Biochemist: The target is a cyanobacterial MerR family DNA-binding transcriptional regulator: MSDSNLLAIGEVATALSRSIDTIRRWDRQGWLKPSVRQWDGTRLYRADYVAHFKRLLAQGAAPKEALEQIYAQYHTQPEKITAEAS

The starting binder is a nanobody, numbered sequentially along its chain: QVQLVQSGGGLVQAGGSLRLSCAASVRSFTPDLMGWYRQAPGKQRELVADIARGGLPLYADSGKGRFTISRDNAKNTVYLQMNRLKPEDTAVYYCHAFSLFGDDGDAWGQGTQVTVSS

This is the structural model for those sequences.
Amino acid sequence: MSDSNLLAIGEVATALSRSIDTIRRWDRQGWLKPSVRQWDGTRLYRADYVAHFKRLLAQGAAPKEALEQIYAQYHTQPEKITAEAS
Amino acid sequence: QVQLVQSGGGLVQAGGSLRLSCAASVRSFTPDLMGWYRQAPGKQRELVADIARGGLPLYADSGKGRFTISRDNAKNTVYLQMNRLKPEDTAVYYCHAFSLFGDDGDAWGQGTQVTVSS
Repeated sequence: MSDSNLLAIGEVATALSRSIDTIRRWDRQGWLKPSVRQWDGTRLYRADYVAHFKRLLAQGAAPKEALEQIYAQYHTQPEKITAEAS
Repeated sequence: QVQLVQSGGGLVQAGGSLRLSCAASVRSFTPDLMGWYRQAPGKQRELVADIARGGLPLYADSGKGRFTISRDNAKNTVYLQMNRLKPEDTAVYYCHAFSLFGDDGDAWGQGTQVTVSS
């Protein structure tokens, strides 16, 4: 799996009909994290994750629930996000 | 607008395998997400599996470990390999396509019957 279709944060915001600040907040909360974080802080998102996320939101999932479904198949459980908050 | 043409399906004995195919009737359009839903009689249509343009899949629990989704972007075609089929997999399977930046809704295939007998 490669990074062959990456979206800048503004493109993610457009795709999801949200503000850029919302996308930043979702990164901080662990709900939608960038796939690549450049040294200068630039956030790049795999279009594949954004597509699955948008589809789940369109079907009524809350953002955290959508992330959990996606990450359950590719990463450890979202308890990393909860542990960071504590 | 994208039209989706399905093939595959049919009758198979429990434990058997089937491969479903779905081709997008397109010019230069590649959907961001393609996948499969199924609907058994009297039940709601449910996700089976999706796969994004870059190859990242998402599976529902019902077929996880038995089903594999893949896509060939050059042919705008998505495939669902279904192994170790069970009678509860019996349903009409619908191909689905979805785009990140389009203002239109979903595109759906015509449906393919899959029947698994014991």

Structural biologist: All structures and outcomes here come from computation, and no affinity has been measured.

Biochemist: The first trial is G54L in the binder's CDR2, where the glycine backbone hydrogen-bonds to target D48. Which way does affinity move?

Structural biologist: Neither way; predicted affinity is about unchanged. Leucine keeps that bond and rests against target N5 and D48, polar partners that probably offer a greasy side chain little. The starting design remains the template, our best so far.

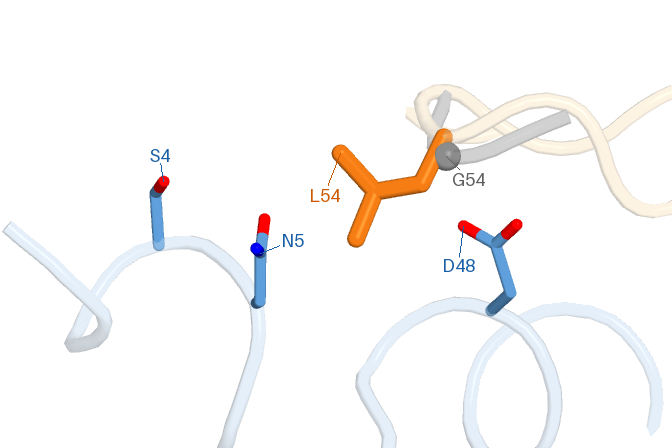
G54L near target S4, N5 and D48, with the old side chain gray, the new one orange and target residues blue, as in all the close-ups. Each close-up shows one of several predicted models, with close polar atoms joined by dashes; the text counts only contacts that most of the models share.

Biochemist: Next come P31F and F101W. P31 in CDR1 has no lasting target contact, while F101 in CDR3 lies against target L7, T14 and A15. Keep or toss?

Structural biologist: Either, as modelled binding is much the same, so the template stays. F31 doesn't engage the target either. W101 retains L7 and A15 and trades T14 for E11, suggesting that this patch accepts a larger ring without rewarding it.

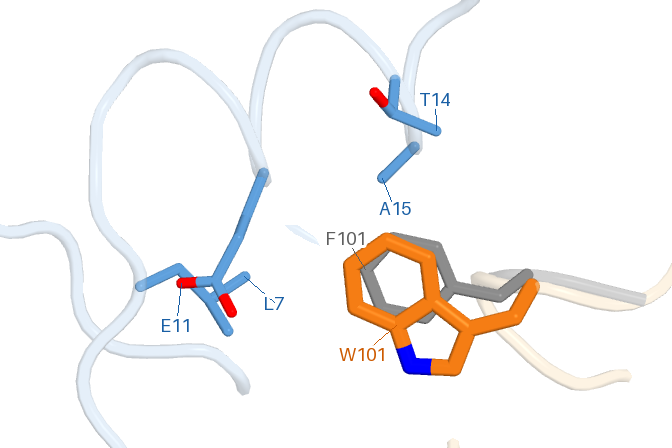
F101W beside target L7, E11, T14 and A15.

Biochemist: Do A52Q and G54R, both in CDR2, sacrifice binding strength? A52 sits against target D48, which also bonds to the G54 backbone.

Structural biologist: Yes, predicted strength falls, and the pair is dropped. The binder adopts a different pose, with Q52 only grazing target R46, D48, Y49 and Y74, and R54 leaning on Y74 instead of pairing with D48. Long side chains may crowd this spot, though neither replacement can be blamed alone.

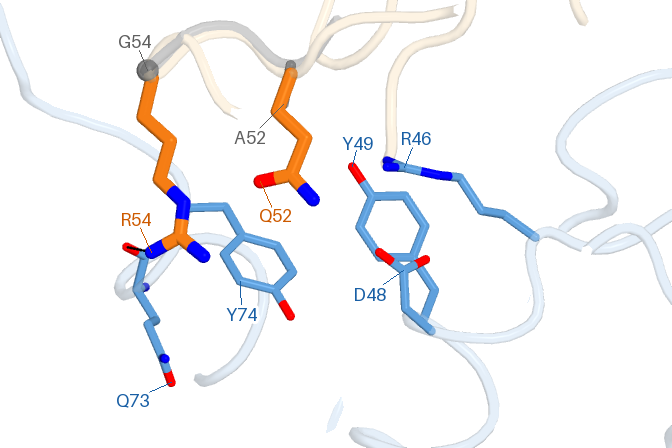
G54R and A52Q with target R46, D48, Y49, Q73 and Y74, the old binder laid onto the new pose.

Biochemist: Take L33V with P57A. L33 in CDR1 touches target A51, H52 and R55, and the backbone of P57 in CDR2 bonds to target Y74. Does this variant retain less affinity?

Structural biologist: No, it is predicted to retain about the same, and the template stands. V33 reaches only A51, while A57 loses the Y74 bond and just brushes target H52 and Q73. Binder L47 leaves R55, but binder A52 gains contact with H52, which may partly compensate.

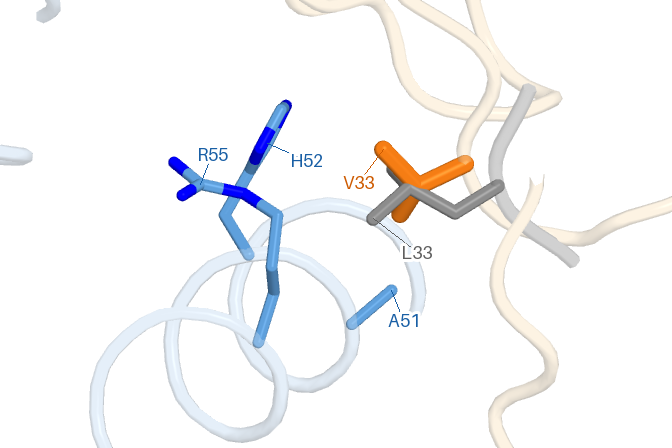
L33V facing target A51, H52 and R55.

Biochemist: Now P57V and F101L, altering that Y74 partner and the ring on target L7, T14 and A15. Does binding drop?

Structural biologist: No, computed binding holds steady, so nothing is adopted. V57 also loses the Y74 bond, and L101 contacts target E11 and T14. Binder L100 lets go of target K54, while binder Y37 and H96 gain hydrogen bonds to R55. The gains and losses plausibly cancel.

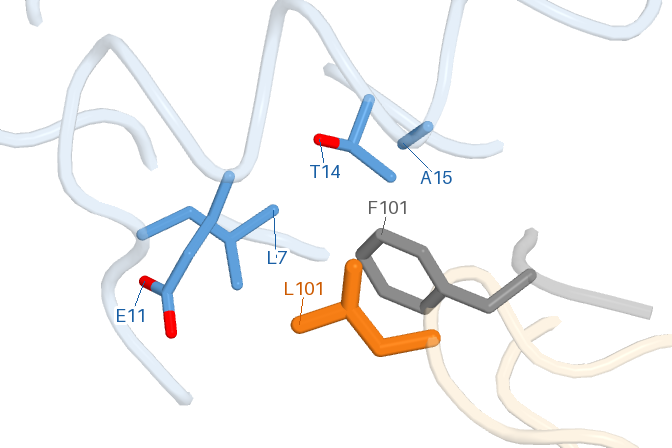
F101L with target L7, E11, T14 and A15.

Biochemist: I51L changes a CDR2 residue that only skims target H52. In which direction does affinity shift?

Structural biologist: Downward in the prediction, so I51 stays. L51 has no persistent target contact. Binder Y37 and H96 again bond to R55, but L47 leaves it, and the backbones of binder G54 and L56 lose their bonds to D48. I infer that isoleucine's branching helps hold the loop in shape.

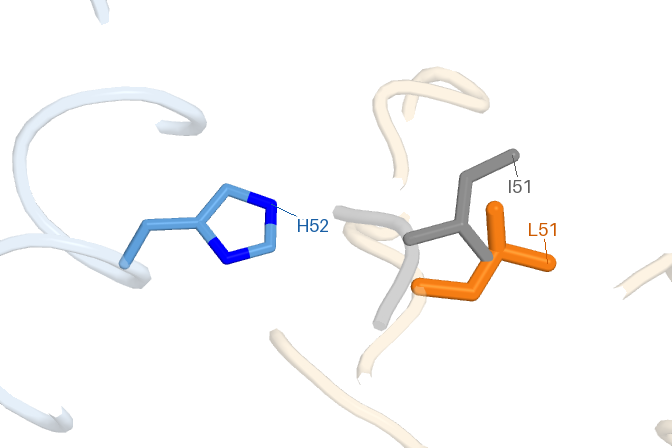
I51L near target H52.

Biochemist: What about L100Y in CDR3? The leucine nestles among target A15, V50, A51 and K54, with a backbone bond to K54. Keep or toss?

Structural biologist: Toss; predicted binding is far worse. No reliable pose emerges, so there are no new contacts to read. A largely nonpolar hollow that fits leucine probably cannot house a longer, rigid ring tipped with a hydroxyl.

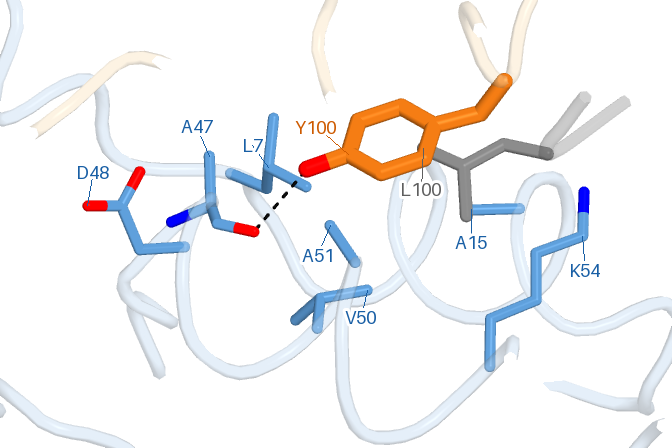
L100Y among target L7, A15, A47, D48, V50, A51 and K54.

Biochemist: Consider D50N with F98H. D50 in CDR2 forms a salt bridge to target R55, and F98 in CDR3 lies along K54 and R55. Is strength sacrificed?

Structural biologist: Yes, heavily, by the prediction, and both are discarded. The binder's placement becomes uncertain. Asparagine lacks the charge that pairs with R55, a plausible cause, but this trial cannot separate the replacements.

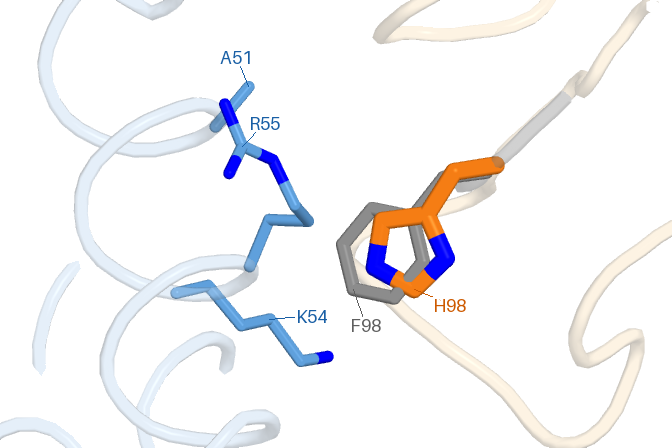
F98H with target A51, K54 and R55, the variant laid onto the earlier design's pose.

Biochemist: P57M replaces the proline whose backbone bonds to target Y74. Does it retain less affinity than the template?

Structural biologist: No, it is expected to hold more, and it becomes the template. M57 lies against target Q77 and bonds to it through the backbone, while binder L56 loses touch with Y49. Methionine's reach probably matters, since the shorter alanine and valine, each tried alongside another replacement, never engage Q77.

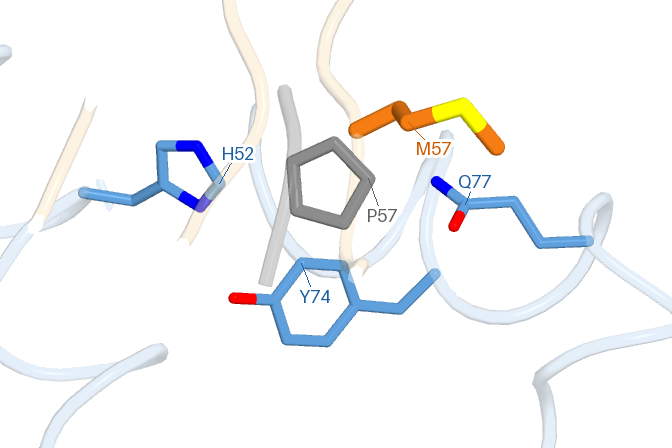
P57M near target H52, Y74 and Q77.

Biochemist: Then D50G and Y59W, both in CDR2. In this template D50 hydrogen-bonds to target H52 as well as pairing with R55, and the Y59 backbone bonds to Q73. Does binding drop?

Structural biologist: Yes, modelled binding drops steeply, with no dependable pose, and the pair is rejected. Tryptophan's bulk could contribute, but both variants lacking D50 fare very badly, which points to its charge being important.

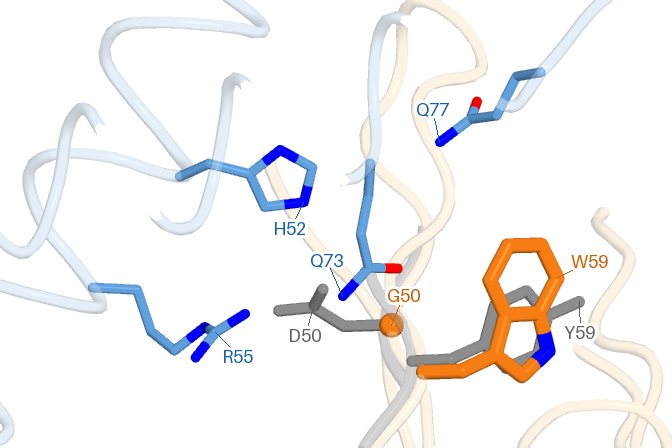
Y59W and D50G with target H52, R55, Q73 and Q77, the variant laid onto the earlier design's pose.

Biochemist: L58F changes a CDR2 leucine touching target H52, I70 and Q73. Where does affinity go?

Structural biologist: Upward, as predicted, and F58 joins the template. The ring keeps those partners and adds the target's L56 and Q69. Binder D50 also gains close contact with R55, and the binder's L56 with R46. A broad, flat side chain seems to fill the space between these helices better.

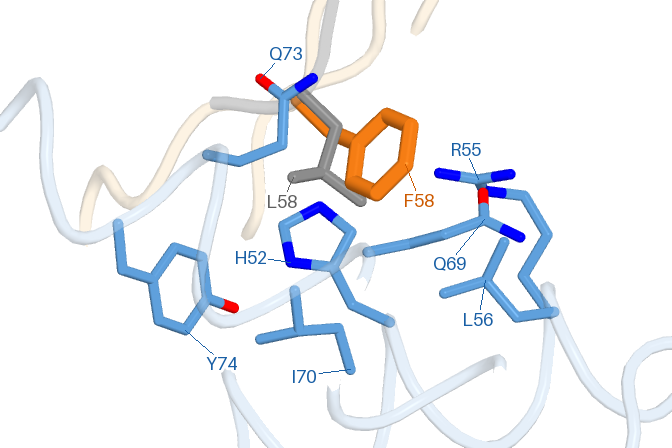
L58F among target H52, R55, L56, Q69, I70, Q73 and Y74.

Biochemist: S28D alters a CDR1 serine that makes no regular contact with the target. Keep or toss?

Structural biologist: Either; predicted binding is essentially unaffected, and serine stays. The aspartate also sits away from the target, so its charge presumably has nothing to act on.

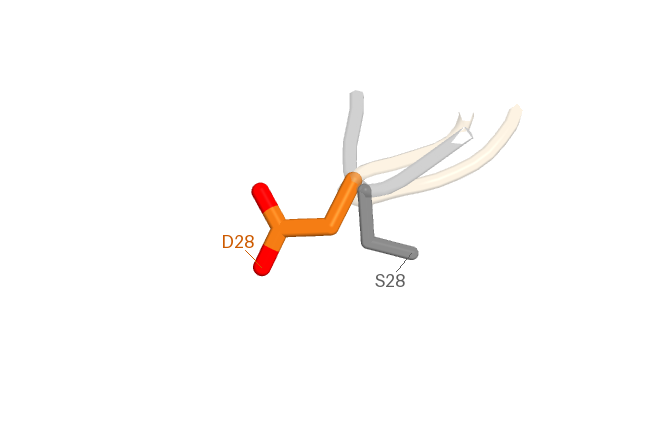
S28D, with no target residue close enough to be drawn.

Biochemist: Now A52T together with F98H. A52 rests on target D48, and F98 at this point rests on R55. Do they cost binding strength?

Structural biologist: No, computed strength improves, and both enter the template. T52 hydrogen-bonds to D48 and touches it and H52, while H98 bonds to and lies along target K54. Binder F58 gains R55, though D50 sits less snugly against it, and the backbones of binder G55 and L56 release D48. Compact polar groups appear to suit these charged partners, but neither replacement earns the credit alone. Histidine's tolerance here also makes D50N the likelier culprit in the earlier pairing.

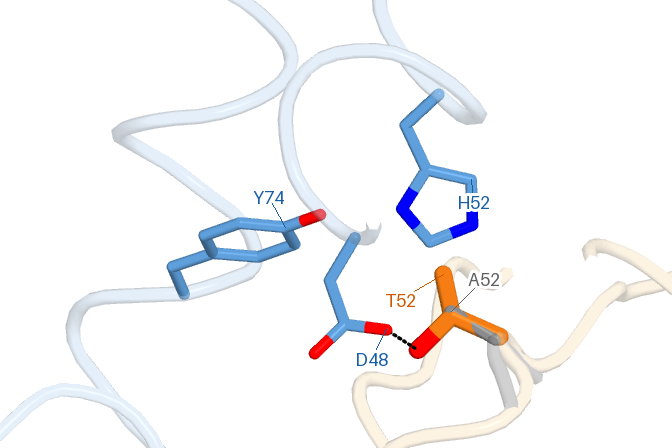
A52T beside target D48, H52 and Y74.

Biochemist: L33F changes the CDR1 leucine set against target A51, H52 and R55. Does it retain less affinity?

Structural biologist: Yes, far less is predicted, so leucine stays. The complex has no trustworthy arrangement. Since the smaller valine is tolerated in its pairing, the ring is probably too bulky for a position so close to the target helix.

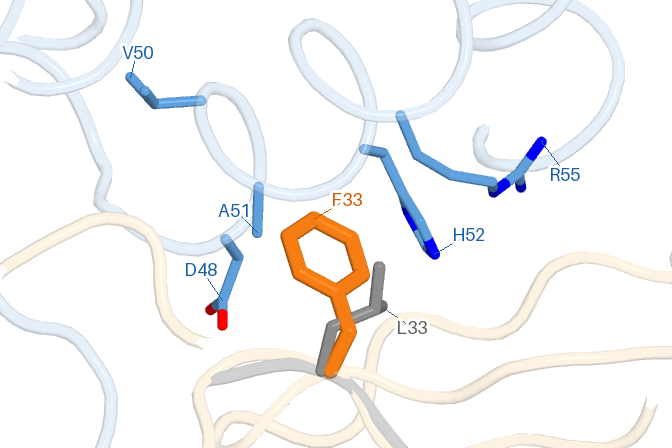
L33F with target D48, V50, A51, H52 and R55, the variant laid onto the earlier design's pose.

Biochemist: And L33Y with L56N? L33 has those same partners, and the binder's L56 in CDR2 touches target D48, Y74, K80 and I81. Does binding drop?

Structural biologist: Yes, sharply in the prediction, and neither is kept. Again no pose is convincing. Tyrosine probably repeats phenylalanine's crowding, which could suffice. Asparagine may also forfeit nonpolar contact with Y74 and I81, but its own effect is unknown.

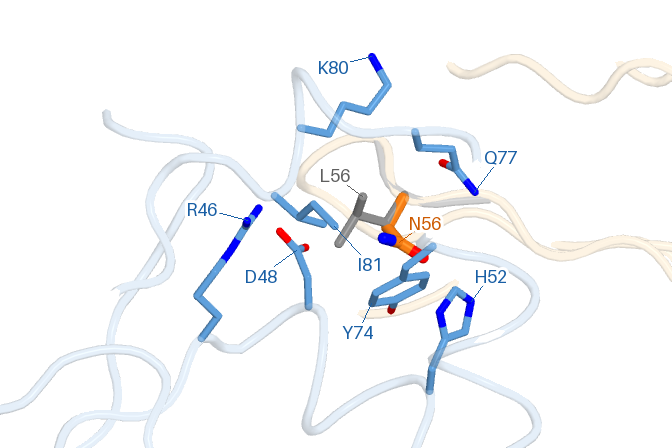
L56N with target R46, D48, H52, Y74, Q77, K80 and I81, the variant laid onto the earlier design's pose.

Biochemist: Take T52D and H98Y. T52 bonds to target D48 and touches H52, and H98 bonds to K54. Which way does affinity shift?

Structural biologist: Far downward in the prediction, without a settled pose, so the template is unchanged. Aspartate would put a negative charge beside D48, making repulsion a reasonable guess. Tyrosine may also fit poorly near K54, and the effects cannot be separated.

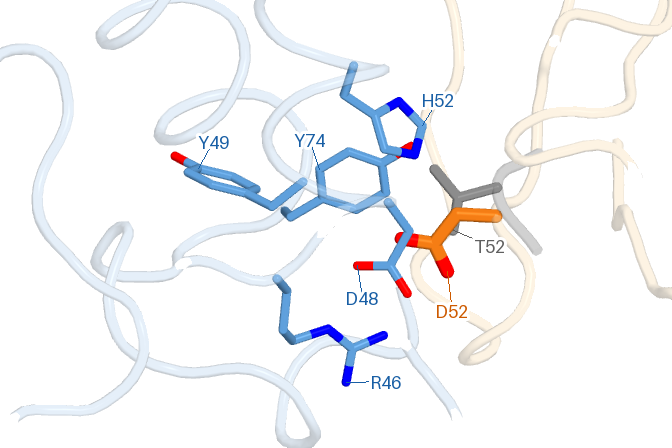
T52D near target R46, D48, Y49, H52 and Y74.

Biochemist: Which design is best overall?

Structural biologist: The one carrying A52T, P57M, L58F and F98H. Its interface is modelled with confidence, and it is predicted to bind far better than the start.

Its sequence is: QVQLVQSGGGLVQAGGSLRLSCAASVRSFTPDLMGWYRQAPGKQRELVADITRGGLMFYADSGKGRFTISRDNAKNTVYLQMNRLKPEDTAVYYCHAHSLFGDDGDAWGQGTQVTVSS

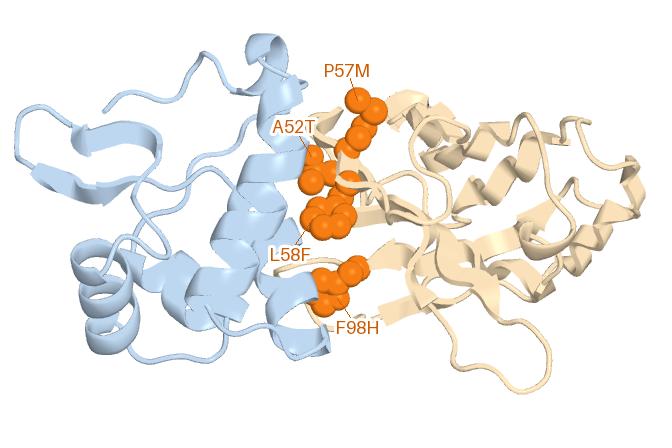
The whole final complex, with the target pale blue, the binder pale orange and side chains that differ from the start as orange spheres.

Biochemist: So what does this target want from a binder?

Structural biologist: The predictions favor a close fit around the target helix running from D48 to R55. On the binder, that means an acid at 50 for R55 and H52, and a modest aliphatic side chain at 33. Threonine at 52 and histidine at 98, favored as a pair, supply hydrogen bonds to D48 and K54.

Further along CDR2, they favor leucine at 56 against Y74 and I81, a long methionine at 57 for Q77, and phenylalanine at 58 between H52 and Q73. The G54 and Y59 backbones bond to D48 and Q73, and framework Y37 bonds to Q59. In CDR3, leucine at 100 suits the hollow by A15, V50 and A51, while 101 tolerates several hydrophobic side chains.

They disfavor aromatic rings at 33, tyrosine at 100 and leucine in place of I51. On the evidence of paired replacements, also avoid removing the charge at 50, putting an acid at 52, or lengthening 52 and 54 together.